Client: The target is a phage tail protein, with this sequence: MGFRLPNGATLQIASAYGAAIPVTALSNANPAVATAAAHGLADGDIIAVTSGWTRLNDRATRVSKSLSGTFALENINTTNLQPYPAGSGTGSVRKVTSFVEVPQITEVNTSGGDQQFLTFGFLADDDDRQMPTTKNPISMSFTVADDPDLPYVAVVEAADDDKQARVLRLNLPGGSSIVYNAYVSITTTPTLGRNNLMTRVMTLSLAGRPTRYSALVA

The starting minibinder is: SKERKIVEAFKEFMKNEKYSIEKKEYALLLMLHFANGVKDPEIQKELQKLMNELDEEIKELEKQ

Co-folded model of the target and the binder:
Amino acid sequence: MGFRLPNGATLQIASAYGAAIPVTALSNANPAVATAAAHGLADGDIIAVTSGWTRLNDRATRVSKSLSGTFALENINTTNLQPYPAGSGTGSVRKVTSFVEVPQITEVNTSGGDQQFLTFGFLADDDDRQMPTTKNPISMSFTVADDPDLPYVAVVEAADDDKQARVLRLNLPGGSSIVYNAYVSITTTPTLGRNNLMTRVMTLSLAGRPTRYSALVA
Amino acid sequence: SKERKIVEAFKEFMKNEKYSIEKKEYALLLMLHFANGVKDPEIQKELQKLMNELDEEIKELEKQ
Repeated sequence: MGFRLPNGATLQIASAYGAAIPVTALSNANPAVATAAAHGLADGDIIAVTSGWTRLNDRATRVSKSLSGTFALENINTTNLQPYPAGSGTGSVRKVTSFVEVPQITEVNTSGGDQQFLTFGFLADDDDRQMPTTKNPISMSFTVADDPDLPYVAVVEAADDDKQARVLRLNLPGGSSIVYNAYVSITTTPTLGRNNLMTRVMTLSLAGRPTRYSALVA
Repeated sequence: SKERKIVEAFKEFMKNEKYSIEKKEYALLLMLHFANGVKDPEIQKELQKLMNELDEEIKELEKQ
């Protein structure tokens, strides 16, 4: 099946996280299986991952095949021992306990700079290295409505202020989704946009590789 | 137009088949965010084609 057009897609940002859950073992498997005593996670939960494996660290994943002491990182393949050395993947996870919607405006926020932005971000990316650091971020920008009564404003402003990454979830028509972890910033003053709407620019700098999910948990 | 310039940047990205699977996945995410806000139906058609092509490239790389 090809991709669906994203008309009707919604963007959410994590507004709350659960406590860190220790992951005492992480298998070399497809999907990778985490050992976490009494973890309390359920299939479909979205988690932020801290791992000794640089390719997995700072990624957001969905939980599948949950049992009382284990769960799988859906769609995460750790069978290749080169990037995933046995025994080194341990760490922790945190569940995203709530999301708020980020309304996106259709206006494109630049001219020739967007072409340089795309080219620069990809050219700075090192092959097989941990994706983005503050040195070599891959980032994207889009316009959002300046409506201080919307719940996303406080969440995005807090993310800008504390400089800690947030999990985002892009929900697609048909129920599929893409989850990713990113550092978030937002302009402090509104810009007069198309049709005199007041808007702000939100920028996401990816902390880890995105993960795609179907509507049904595998 | 601004939307046209961004579509042309994505087309330029697609010319280099040597980008890593990880970079291709990031490009697909960027296309999805951009396409979610585009109302011009011709640009939406072009983006759908690019996203389908990139998704197929990613699927082929995953088999290797």

Consultant: All structures and outcomes here are computed rather than measured, so every effect on binding is a prediction.

Client: What happens with binder Glu22 to Asp and Asn36 to Phe, both in helix 2?

Consultant: The variant ranks about level with the start, which remains our reference, the best design so far. Asp22 forms a salt bridge with target Arg209 but loses target Met131. Asn36 only grazes target Pro6, Ala9 and Gln104, whereas Phe rests against them and reaches Leu170. The added contact brings no net gain.

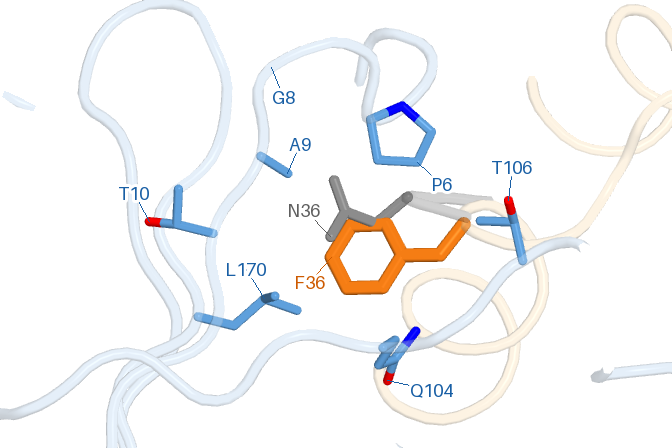
Binder Asn36 to Phe near target Pro6, Ala9, Gln104 and Leu170, with the old side chain gray, the new one orange and target residues blue. Here and below, any dashes link polar atoms that lie close in one sampled model; the discussion ignores those that don't recur across predictions.

Client: And Phe13 to Val in helix 1, with Glu25 to Lys in helix 2?

Consultant: That ranks worse, and the binder cannot be placed reliably. In the reference, Phe13 touches target Phe122 and Glu25 pairs with target Arg209. Lys may repel that arginine, and Val may fall short of the ring, but the effects are not separated.

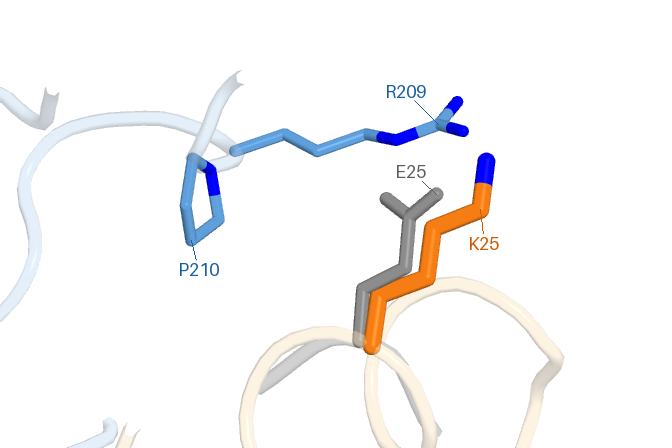
Binder Glu25 to Lys, overlaid on the reference pose, near target Arg209 and Pro210.

Client: What about Asn36 to Met, with Met51 to Ile in helix 3?

Consultant: This scores far above the reference and replaces it. Met36 settles against target Pro6, Ala9, Gln104 and Leu170, while Ile51 firms up a faint contact with target Phe3. A flexible nonpolar chain plausibly suits the largely nonpolar patch around position 36. However, Phe reaches the same residues without a net gain, so Met's shape or Ile51 could be responsible.

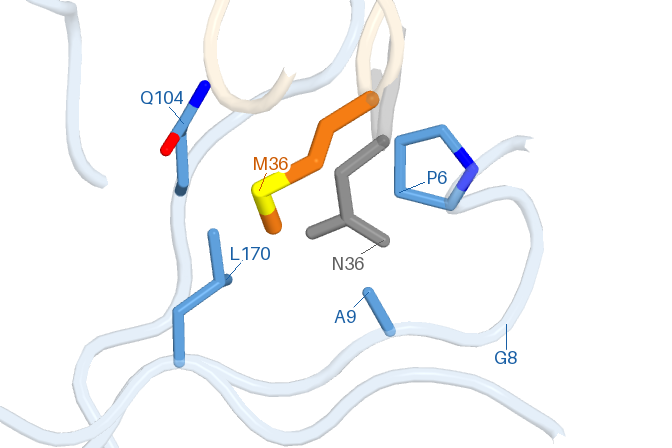
Binder Asn36 to Met beside target Pro6, Ala9, Gln104 and Leu170.

Client: How do Glu3 to Asn and Glu22 to Asp fare?

Consultant: They are predicted to weaken binding and are dropped. Position 3, in helix 1, has no lasting target contact either way, and in this comparison both Glu22 and Asp22 pair with target Arg209. Binder Ile58 loses target Arg212, but the contacts offer no clear explanation.

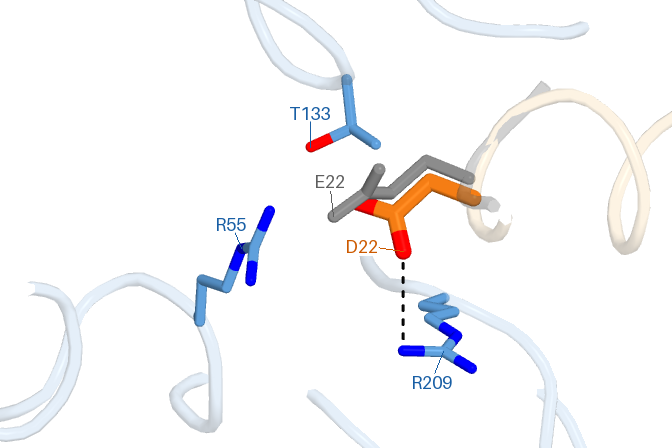
Binder Glu22 to Asp near target Arg55, Thr133 and Arg209.

Client: What of Glu25 to Asp and Leu28 to Met, in helix 2?

Consultant: The pair ranks better and is carried forward. The shorter Asp25 keeps the salt bridge to target Arg209. Met28 gives up Leu's contact with target Phe3 and only brushes Ile178 and Arg212. Elsewhere, binder Phe10 and Phe13 meet target Leu123, and binder Tyr19 hydrogen-bonds to the backbone of target Asp125, so the benefit may be indirect.

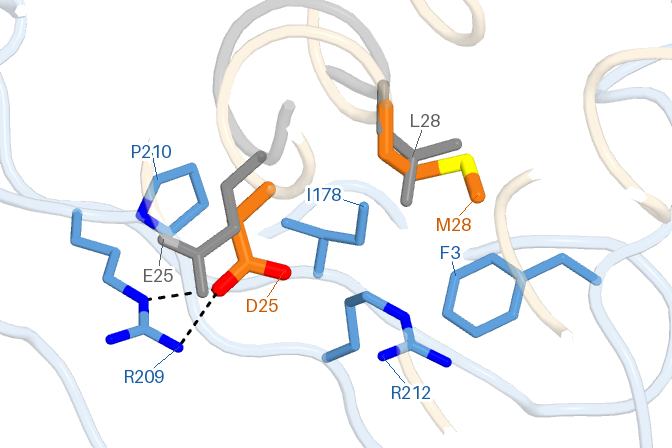
Binder Glu25 to Asp and Leu28 to Met among target Phe3, Ile178, Arg209 and Arg212.

Client: And Tyr26 to Thr with Leu32 to Met, along the same helix?

Consultant: Expect a much weaker binder, so the reference stands. Tyr26 spans a broad target patch including Phe122, Met131, Ile138, Leu206 and Pro210, and hydrogen-bonds to the backbone of Arg209. The small Thr retains only Ile138 and Leu206. Met32 keeps most of Leu's contacts, making the lost ring the likelier cause.

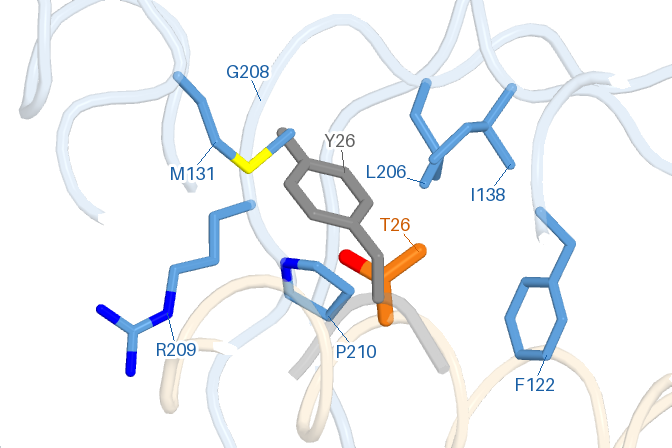
Binder Tyr26 to Thr near target Phe122, Met131, Ile138 and Leu206.

Client: What about Asp25 to Leu, with Glu62 to Phe in helix 3?

Consultant: The ranking is essentially unchanged, and neither is kept. Leu25 trades the salt bridge with target Arg209 for contact with Pro210, Thr211 and Arg212. Phe62 trades a bridge with target Arg212 for contact with Asn75. New packing may offset the lost charge pairing.

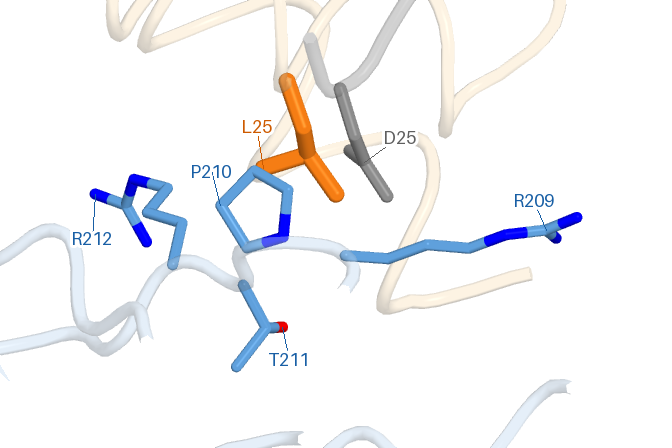
Binder Asp25 to Leu beside target Arg209, Pro210, Thr211 and Arg212.

Client: How about Leu32 to Gly and Glu62 to Arg?

Consultant: This variant scores above the reference and takes its place. Leu32 lies against target Phe3, Pro6, Leu170, Leu172 and Ile178, while Gly hardly reaches the leucines. Arg62 touches target Asn75 instead of pairing with Arg212. Those losses do not explain a gain, though removing bulk may let the helix resettle: binder Met28 now rests on target Ile178, and Asp25 on target Thr211 and Arg212.

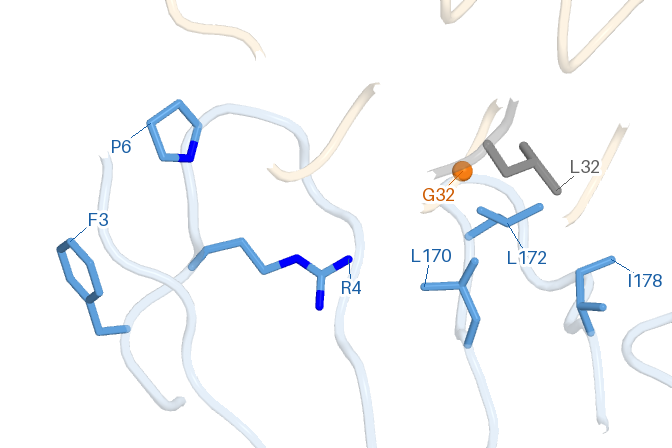
Binder Leu32 to Gly facing target Phe3, Pro6, Leu170, Leu172 and Ile178.

Client: What do Leu29 to Asp in helix 2 and Asp55 to Glu in helix 3 do?

Consultant: They rank far worse, with no dependable binding pose. Leu29 occupies a hydrophobic site formed by target Met140, Ile178, Tyr180, Leu206 and Pro210, where burying a charge is probably costly. Lengthening Asp55 may also disturb its salt bridge with target Arg212.

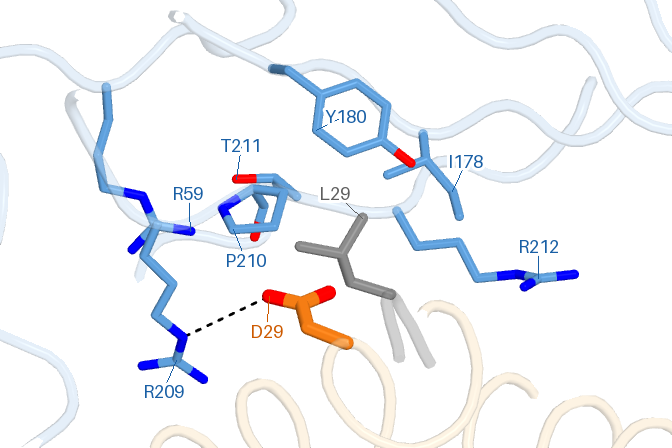
Binder Leu29 to Asp near target Ile178, Tyr180 and Pro210.

Client: And Tyr26 to Glu with Asp55 to Phe?

Consultant: Binding is predicted to weaken sharply, and the binder shifts. Of the tyrosine's broad patch, Glu26 retains only target Ile138. Phe55 touches target Arg212 but cannot form a salt bridge. An acid seems poorly suited to the nonpolar patch, though either replacement could contribute.

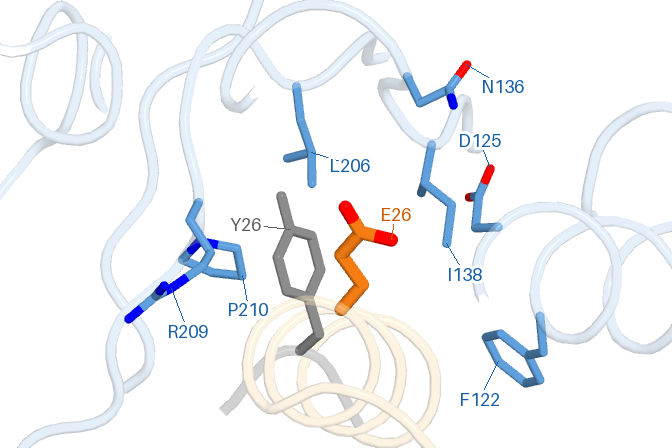
Binder Tyr26 to Glu near target Phe122, Ile138, Leu206 and Pro210.

Client: What about Leu30 to Gly and Gly32 to Pro?

Consultant: The variant scores far below the reference, and its placement is uncertain. Gly removes the side chain that meets target Phe122 and Met140. Pro, at a position with little target contact, lacks the backbone hydrogen needed for helical bonding. Both could destabilize helix 2.

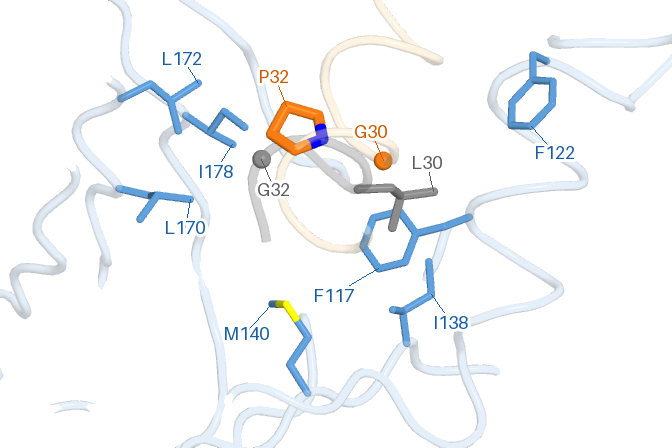
Binder Leu30 to Gly and Gly32 to Pro near target Phe122, Met140, Leu170 and Leu172.

Client: How do Phe10 to Leu, in helix 1, and Asp55 to Leu compare?

Consultant: They are expected to make a far weaker binder, and no trustworthy pose emerges. In the reference, Phe10 leans on target Leu123 and Asp55 pairs with target Arg212. Losing the ring, the charge or both may be the cause.

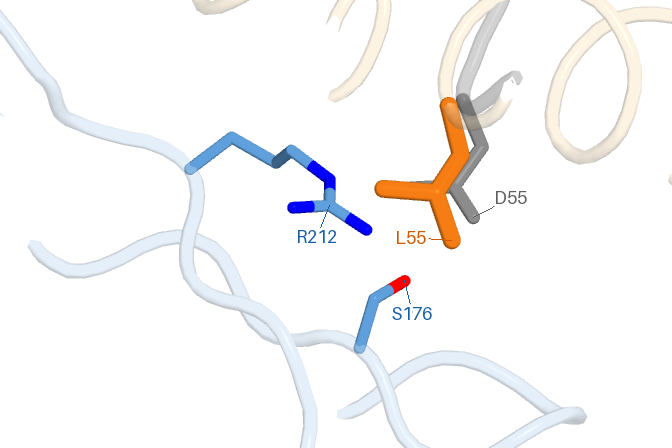
Binder Asp55 to Leu, overlaid on the reference pose, near target Ser176 and Arg212.

Client: And Asp25 to Leu together with Asp55 to Glu?

Consultant: That ranks far worse. Asp25 sits against target Thr211 and Arg212, whereas Leu only skims that area. Glu55 keeps the bridge to target Arg212, although binder Ile58 loses contact with it. Since Leu25 is tolerated in an earlier variant, the longer acid is suspect, but the surrounding sequence differs too.

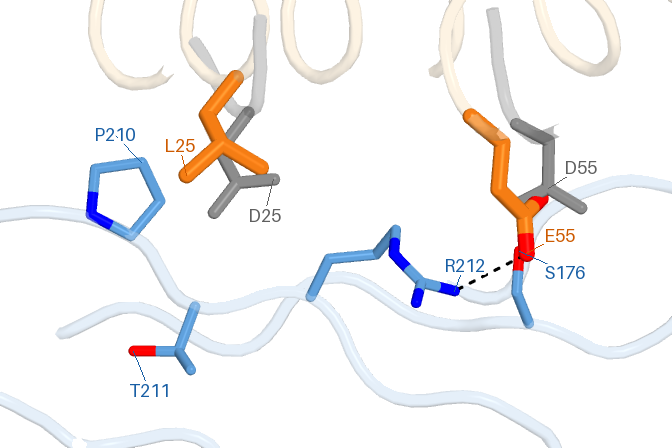
Binder Asp25 to Leu and Asp55 to Glu near target Pro210, Thr211 and Arg212.

Client: What of Ser20 to Tyr, in a loop, with Lys23 to Val in helix 2?

Consultant: They score about the same as the reference, which stays. Tyr20 loses Ser's hydrogen bonds to target Asp128. Val23 meets target Phe120 in place of Phe122, Met131 and the Asp125 backbone. The pose moves, and new salt bridges from binder Glu22 to target Arg59 and Arg209 may compensate.

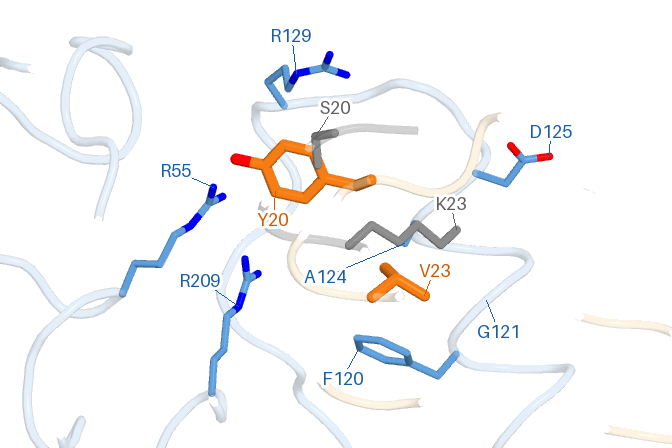
Binder Ser20 to Tyr and Lys23 to Val near target Phe120, Ala124, Asp125 and Arg209.

Client: What about Gly37 to Val in helix 2, with Arg62 to Glu?

Consultant: These are predicted to strengthen binding, and both are kept. Gly37 scarcely reaches the target, while Val fits against target Ile105, Thr106, Glu107 and Val108, plausibly filling empty space. The restored Glu62 leaves target Asn75 and pairs with Arg209, as does binder Asp25 in the shifted pose. Packing and charge may both help.

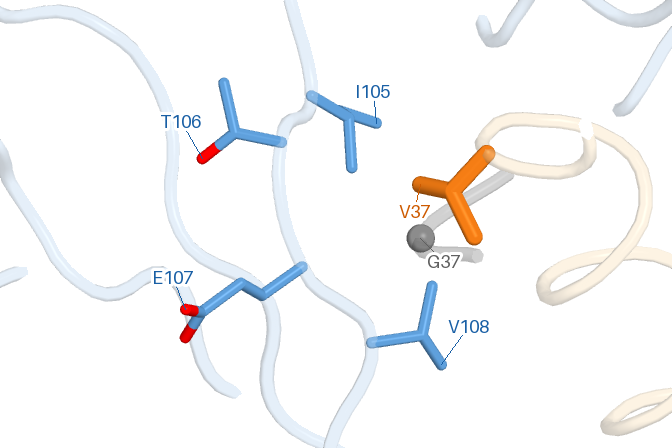
Binder Gly37 to Val beside target Ile105, Thr106, Glu107 and Val108.

Client: Which design ranks best overall?

Consultant: That last variant, which ranks far above the start and has a confidently predicted interface. It carries Glu25 to Asp, Leu28 to Met, Leu32 to Gly, Asn36 to Met, Gly37 to Val and Met51 to Ile.

Its sequence is: SKERKIVEAFKEFMKNEKYSIEKKDYAMLLMGHFAMVVKDPEIQKELQKLINELDEEIKELEKQ

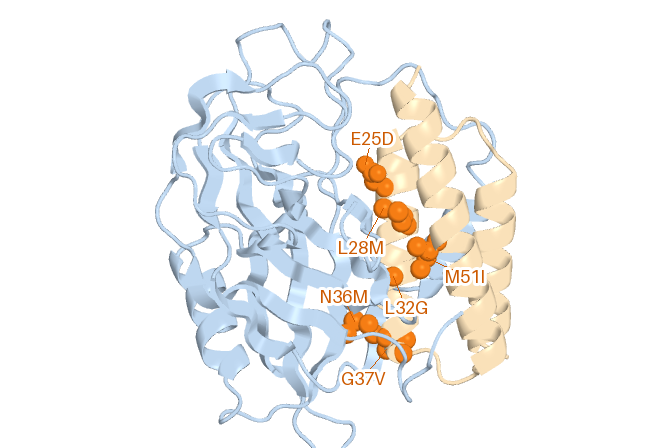
The whole final complex, with the target pale blue, the binder pale orange and side chains that differ from the start as orange spheres.

Client: So what does this target want from a binder?

Consultant: The predictions favor a largely nonpolar face on helix 2. Binder Leu29 and Leu30 cover target Met140, Met36 reaches target Ala9, Leu11 and Leu170, and Val37 meets target Ile105 through Val108. Binder His33, never varied, hydrogen-bonds to target Tyr180. Tyr is favored at binder position 26, although its contacts narrow to target Ile138 in the final pose, and position 32 needs no bulk.

Around that face, they favor acids opposite the target's arginines: Asp25 and Glu62 at Arg209, and Asp55 at Arg212. Positions 25 and 62 allow some variation, whereas every variant replacing Asp55 ranks far worse.

They disfavor an acid at binder position 26 or 29, a small residue at 26, Lys at 25, and Gly30 combined with Pro32. Because the replacements all come in pairs, each preference at a single position remains an inference.